The target was a putative thioesterase domain-containing protein from Chromohalobacter.

Target sequence: MHPRLPLPEASDGDDLGGFLAWLREAIPQVTHYGIHSPAWDATTLHWKVALDANLNDKGTGFGGALAGETTLLGWCWTTLWLRARGRAQDVVIAEGQQRFLAPVTTDYHMQCFPLEADGIARLEASLAEKERGRIKLVQRVYCGDTLCMEAQGSYAVLK

Starting minibinder sequence: GKDKLELRFKFEPGFRLKVVLTLPNGEEKRWNYKLDEDGFSSISPFRTLLKVTLKIMKKYDPF

All structures and binding outcomes described here were computed, not measured.

The first mutant was Leu50Phe, at a binder helix position that only grazed target Tyr33, Gly64 and Gly68. Computed against the starting design, it was flat for binding and was not kept. Phe50 packed against target Ile27, Gly68 and Leu72, but binder Pro45 lost target Val92, which may have offset the gain.

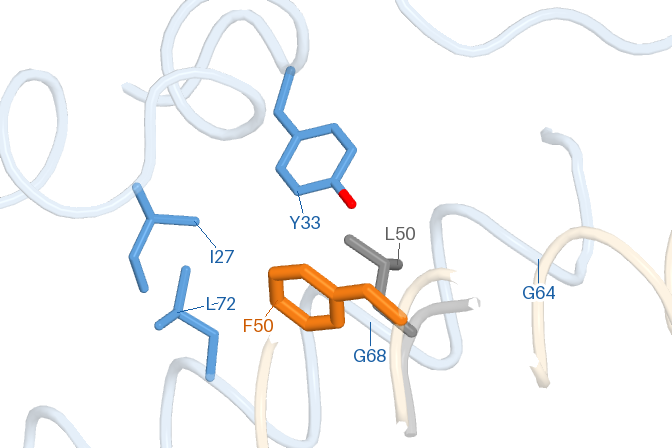
Leu50Phe near target Ile27, Gly68 and Leu72, with the old side chain gray, the new one orange and target residues blue. Here and below, any dashes link polar atoms that lie close in one sampled model; the text follows the consensus of the predictions, so the two can differ.

Ser41Asp changed a binder loop residue in light contact with target Arg4 and Val92. When it was introduced, predicted binding improved, and this mutant became the current lead. Asp41 merely brushed target Pro3 and Leu5, so the contacts did not explain the gain.

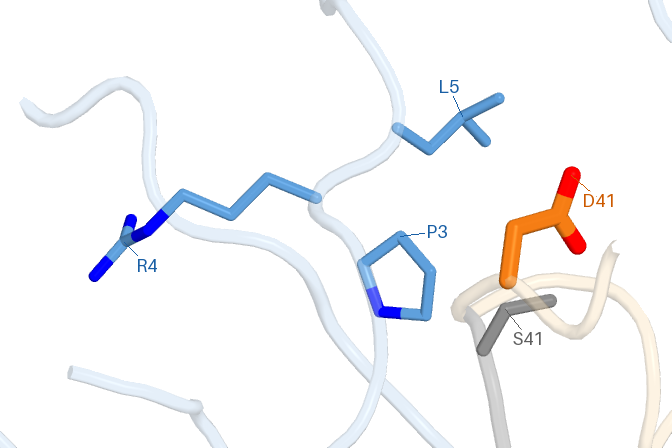
Ser41Asp beside target Pro3, Arg4 and Leu5.

Leu50Phe was then tried with Asp41 in place, where Leu50 skimmed target Gln29, Tyr33 and Gly68. Predicted affinity worsened, and the mutation was dropped. The ring lay against target Ile27, Gln29 and Gly68. Elsewhere, binder Phe11 lost its packing with target Ala94, and binder Lys4 approached the like-charged target Arg99, either of which may have contributed.

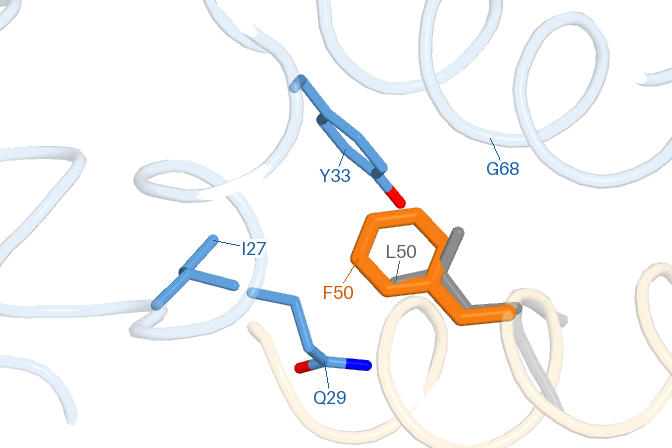
Leu50Phe among target Ile27, Gln29, Tyr33 and Gly68.

Next came Asp3Gly+Glu6Arg+Ser42Asp+Leu54His. Binder Asp3 had formed a salt bridge with target Arg99, which binder Glu6 also touched; Ser42 had met target Asp90, and Leu54 target Phe62 and Gly64. Built into the current lead, the set preserved modelled binding and was not adopted. The salt bridge went, Arg6 stayed against target Arg99, Asp42 made a backbone hydrogen bond to target His2, and His54 kept target Phe62. The bridge seemed either dispensable or compensated.

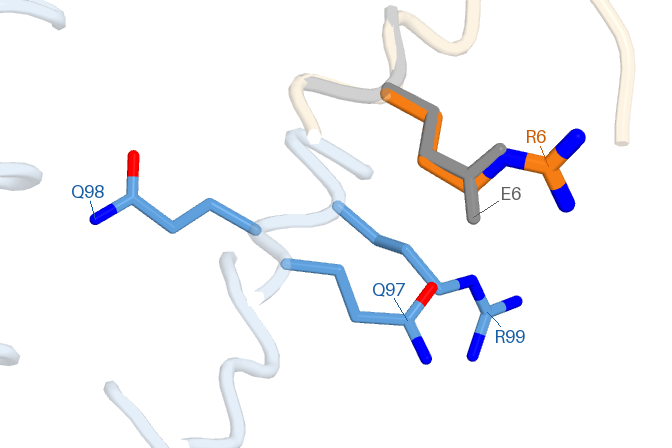
Glu6Arg alongside target Gln97, Gln98 and Arg99.

Phe9Glu replaced a binder strand residue that rested on target Ile93, Glu95 and Gly96 and paired with the backbone of Gly96. The computed result was strongly negative for binding, and the current lead stood. The mutant could not be placed reliably on the target. Losing the ring and bringing a carboxylate near target Glu95 probably both hurt.

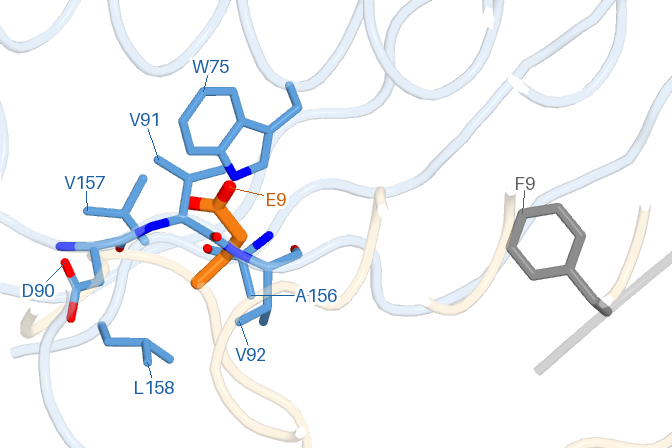
Phe9Glu, laid onto the earlier design's pose, with target Trp75, Asp90, Val91 and Val92.

Glu6Trp+Asp41Ile removed two binder acids, one against target Arg99 and the other just reaching target Pro3 and Leu5. With the pair introduced, predicted binding weakened greatly, and it was rejected. No dependable complex emerged, leaving no contacts to explain the loss or assign it to either mutation.

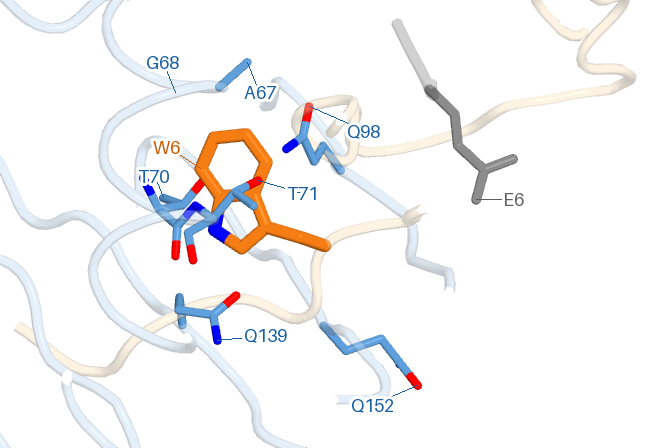
Glu6Trp, superimposed on the earlier design's pose, with target Ala67, Thr71 and Gln98.

Leu50Phe+Leu54His altered successive turns of the binder helix, where Leu50 grazed target Gln29, Tyr33 and Gly68 and Leu54 sat on target Phe62 and Gly64. Predicted affinity improved, and both mutations joined the current lead. Phe50 nestled among target Ile27, Gln29, Val30, Tyr33 and Gly68, His54 retained target Phe62, and binder Phe9 gained target Thr71. Phe50 alone had hurt this same background, so His54 apparently helped the interface accommodate the ring.

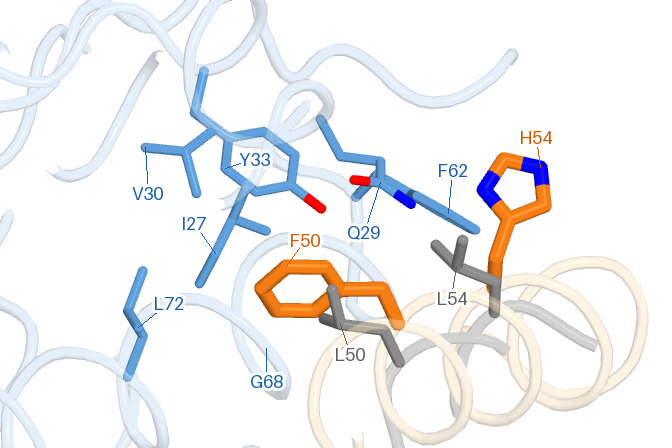
Leu50Phe+Leu54His with target Ile27, Gln29, Val30, Tyr33 and Phe62.

Lys4Glu reversed the charge of a binder loop residue lying against target Leu101. Engineered into the current lead, it left expected binding about the same and was not retained. Glu4 kept that contact and formed a salt bridge with target Arg99, while binder Glu6 lost its contact with the arginine. One interaction may simply have replaced another.

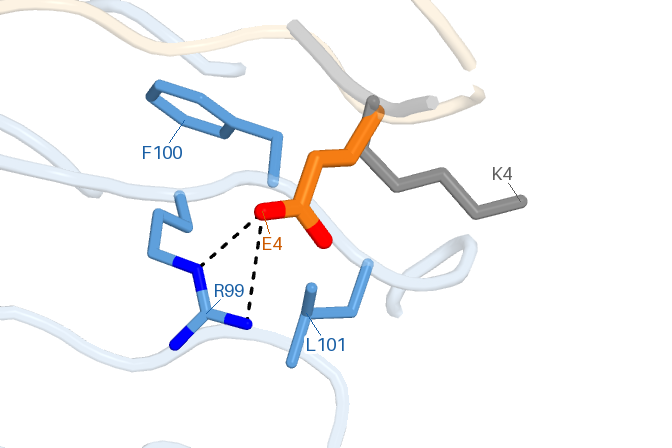
Lys4Glu near target Arg99, Phe100 and Leu101.

Leu7Val+Phe9Leu+Asp41Leu+Ile43Val spanned the binder's strand, loop and helix. Leu7 had paired with target Gln98, Phe9 had covered target Thr71, Ile93, Glu95 and Gly96, Asp41 had brushed target Leu5, and Ile43 had met target Leu5, Ala26, Ile27 and Trp75. The set computed as negative for binding and was discarded. Val7 and Leu9 kept their backbone hydrogen bonds, Leu41 packed against target Arg4 and Leu5, and Val43 reached target Trp22. Leu9 lost the ring's packing, a plausible cause that was not isolated.

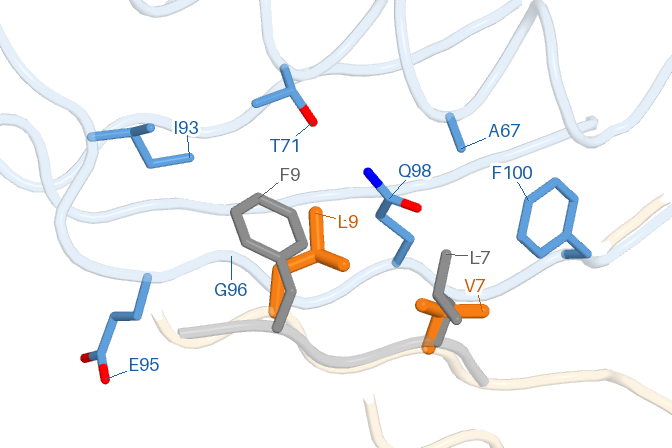
Leu7Val+Phe9Leu facing target Thr71, Ile93, Gly96 and Gln98.

In Lys4Tyr+Arg8Ser+Phe50Thr+Phe63Ile, the outgoing Lys4 had touched target Leu101, Arg8 target Gln97, Phe50 the patch around target Val30, and Phe63 target Phe100 through Pro103. When these were introduced, modelled binding weakened, and none was kept. Tyr4 added target Phe100, but Ser8 and Thr50 made only faint contact, and Ile63 packed against target Pro103 alone. The smaller side chains probably left too much surface uncovered.

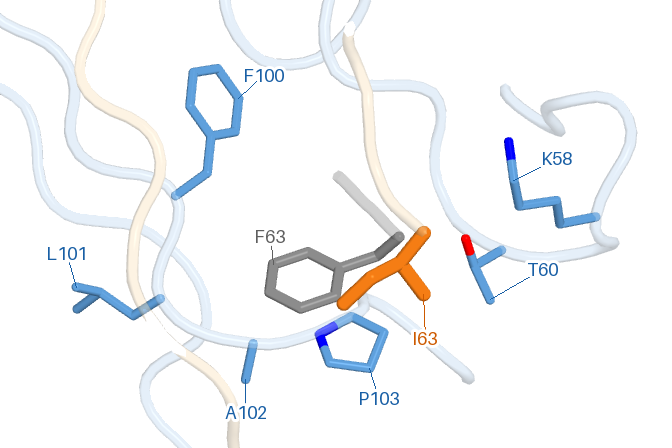
Phe63Ile beside target Thr60, Phe100, Leu101 and Pro103.

Thr53Phe enlarged a binder helix residue that touched target Gly64 and Ala67 and hydrogen-bonded to the Gly64 backbone. Predicted affinity was maintained, and the current lead stayed. Phe53 extended to target Gly68, perhaps balancing the loss of the hydrogen bond and of binder Leu49's contact with target Thr71.

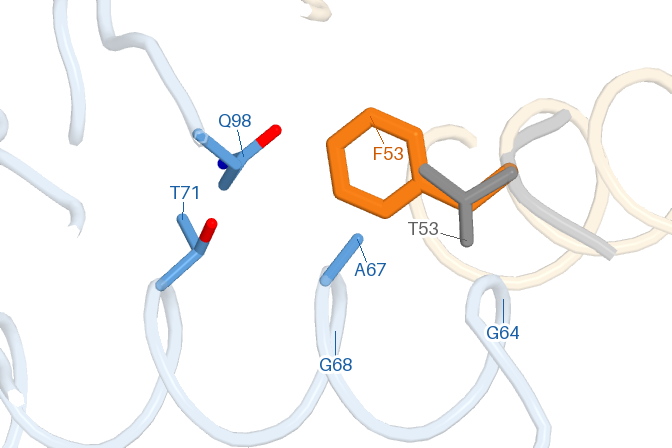
Thr53Phe over target Gly64, Ala67 and Gly68.

Lys4Glu+Asp38Lys+Asp41Ser+Pro45Gln followed. Binder Lys4 had rested on target Leu101, Asp38 had no lasting partner, and Asp41 and Pro45 had only skimmed target Leu5 and Ile93, respectively. Together the mutations tightened predicted binding, and all were carried into the current lead. Glu4 formed a salt bridge with target Arg99, while Gln45 packed against target Val92 and Ile93 and hydrogen-bonded to the Ile93 backbone. Lys38 and Ser41 made little or no contact. Since Lys4Glu alone had been neutral, Gln45 was a likely contributor, though never tested singly.

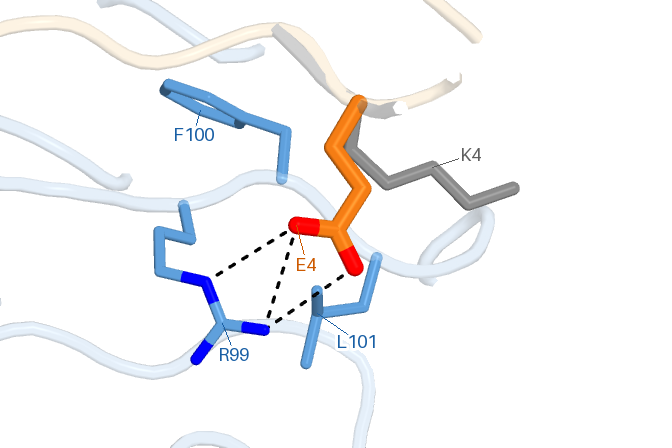
Lys4Glu with target Arg99, Phe100 and Leu101.

Leu7Ile moved the side-chain branch of the binder strand residue paired with target Gln98. Computed against the current lead, it was negative for binding, and Leu7 remained. Ile7 kept the pairing and reached target Phe100, but binder Phe50, Thr53 and Asp61 lost packing with target Val30, Gly64 and Phe62, respectively. Branching nearer the backbone may have nudged the binder helix out of position.

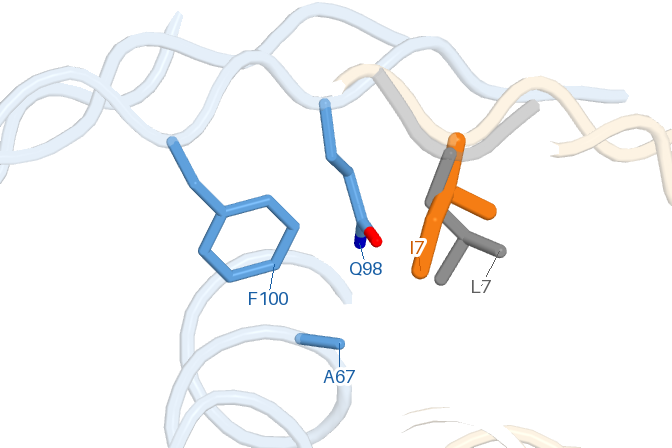
Leu7Ile near target Ala67, Gln98 and Phe100.

Phe46Tyr added a hydroxyl to a binder helix ring surrounded by target Ile27, Thr71, Leu72, Trp75 and Ile93. Once it was introduced, predicted binding weakened, so it was set aside. Tyr46 hydrogen-bonded to target Tyr33 and the Gly68 backbone but gave up target Thr71, Trp75 and Ile93. The new bonds apparently did not repay the lost packing and the cost of burying a polar group.

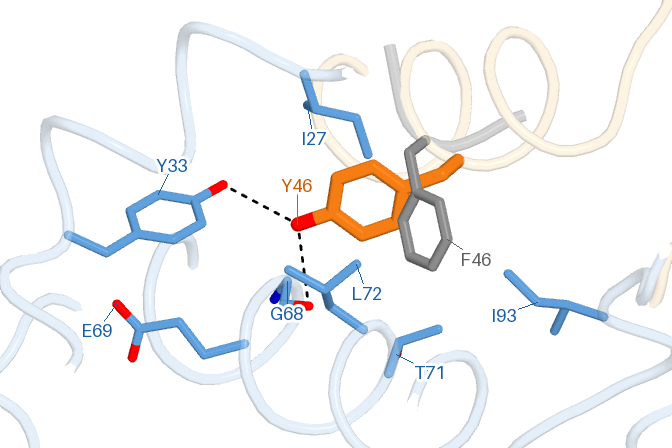
Phe46Tyr among target Ile27, Tyr33, Gly68 and Leu72.

Phe40Trp+Leu49Gln changed a binder loop residue that grazed target His2 and Val92 and a helix residue resting on target Thr71. Predicted affinity worsened sharply, and the pair was dropped. Trp40 found no stable partner, while Gln49 hydrogen-bonded to target Thr71 and the Ala67 backbone. Binder Phe9 lost target Thr71, and binder Ser42 its hydrogen bond to target Val91. The amide may have disturbed a nonpolar contact, but the tryptophan could not be ruled out.

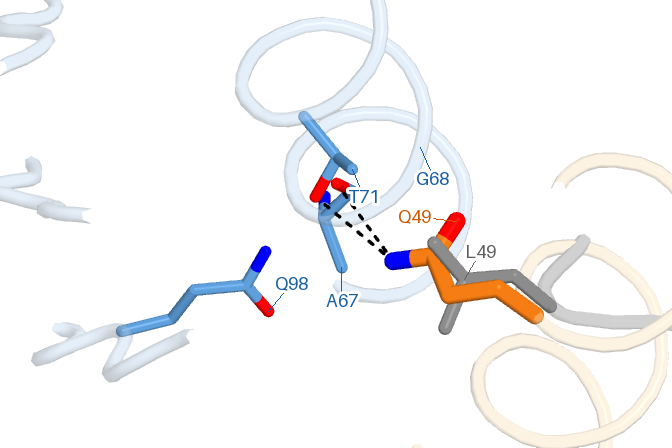
Leu49Gln beside target Ala67, Gly68 and Thr71.

Phe11Met+Phe46Ile removed two binder rings, one against target Ile93 and the other in the pocket around target Leu72. Placed in the current lead, the pair preserved modelled binding and was not taken up. Met11 kept backbone pairing with target Ala94, and Ile46 held target Ile27, Leu72 and Trp75. Both lost target Ile93, but binder Leu49 picked it up, possibly compensating.

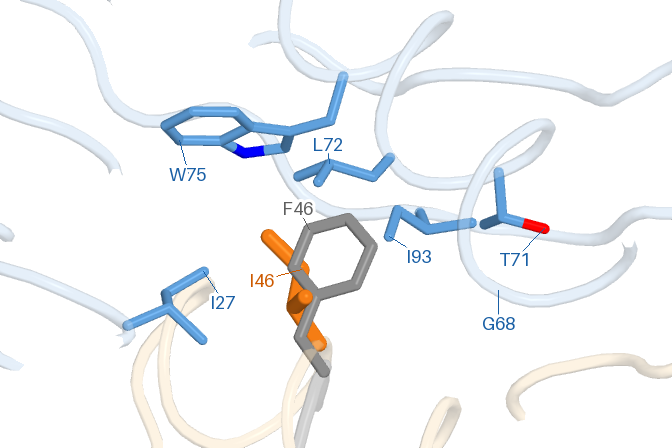
Phe46Ile with target Ile27, Leu72, Trp75 and Ile93.

Glu6Val+Leu7Pro+Phe9Tyr+Phe40Tyr fell mostly on the binder strand, where Glu6, Leu7 and Phe9 hydrogen-bonded to target Gln97, Gln98 and Gly96, respectively; binder Phe40 brushed target His2 and Val92. The computed outcome was strongly negative for binding, and the set was rejected. Val6 lost its hydrogen bond, Tyr9 gained one to target Thr71, and Tyr40 had no lasting contact. Pro7 still paired with target Gln98, but binder Leu5 came away from target Phe100. Proline, which lacks a backbone NH, may have frayed the strand, although its share was not separable.

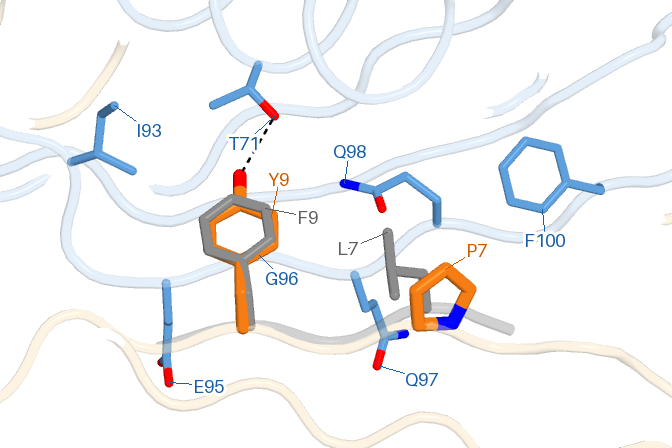
Leu7Pro+Phe9Tyr along target Thr71, Gly96, Gln98 and Phe100.

Phe11Ile+Phe46Leu replaced the binder rings on target Ile93 and in the pocket around target Leu72. Predicted affinity worsened, and the current lead was unchanged. Ile11 kept only its pairing with target Ala94, and Leu46 held the pocket except for target Thr71, which binder Phe9 also lost. Given the neutral Phe11Met+Phe46Ile result, side-chain shape probably mattered more than aromaticity.

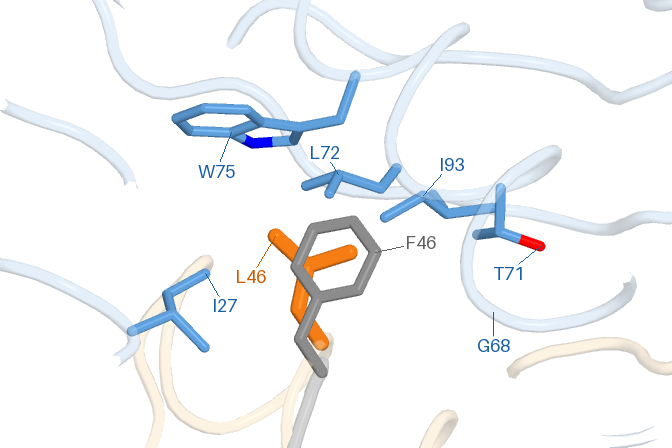
Phe46Leu among target Ile27, Thr71, Leu72 and Trp75.

The best design was Lys4Glu+Asp38Lys+Pro45Gln+Leu50Phe+Leu54His, with binder position 41 back at serine. Its interface was modelled with confidence, and its predicted binding was far better than that of the start.

Final sequence: GKDELELRFKFEPGFRLKVVLTLPNGEEKRWNYKLDEKGFSSISQFRTLFKVTHKIMKKYDPF

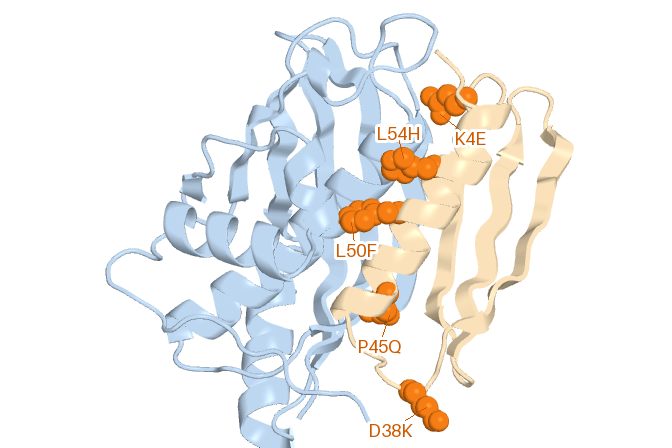
The final complex, with the target pale blue, the binder pale orange and side chains that differ from the start as orange spheres.

The predictions favored a binder whose residues 5, 7, 9 and 11 paired with the backbone of target Phe100, Gln98, Gly96 and Ala94. Along that stretch, binder position 9 did best as phenylalanine and position 7 as leucine. On the binder helix, they favored a well-fitting hydrophobe at 46, leucine at 49, and Phe50 together with His54, covering the surface around target Ile27, Tyr33, Phe62 and Thr71. Binder Gln45 at the target Ile93 backbone, Glu4 near target Arg99 and Phe63 over target Phe100 through Pro103 had support only from combined mutations.

The predictions argued against an acid at binder position 9, beta branching at 7 and a hydroxyl on the ring at 46. Less directly, they also disfavored proline in the strand, a polar residue at 49 and smaller side chains at 50 and 63. Extra hydrogen bonds generally did not help when they came at the expense of central hydrophobic packing.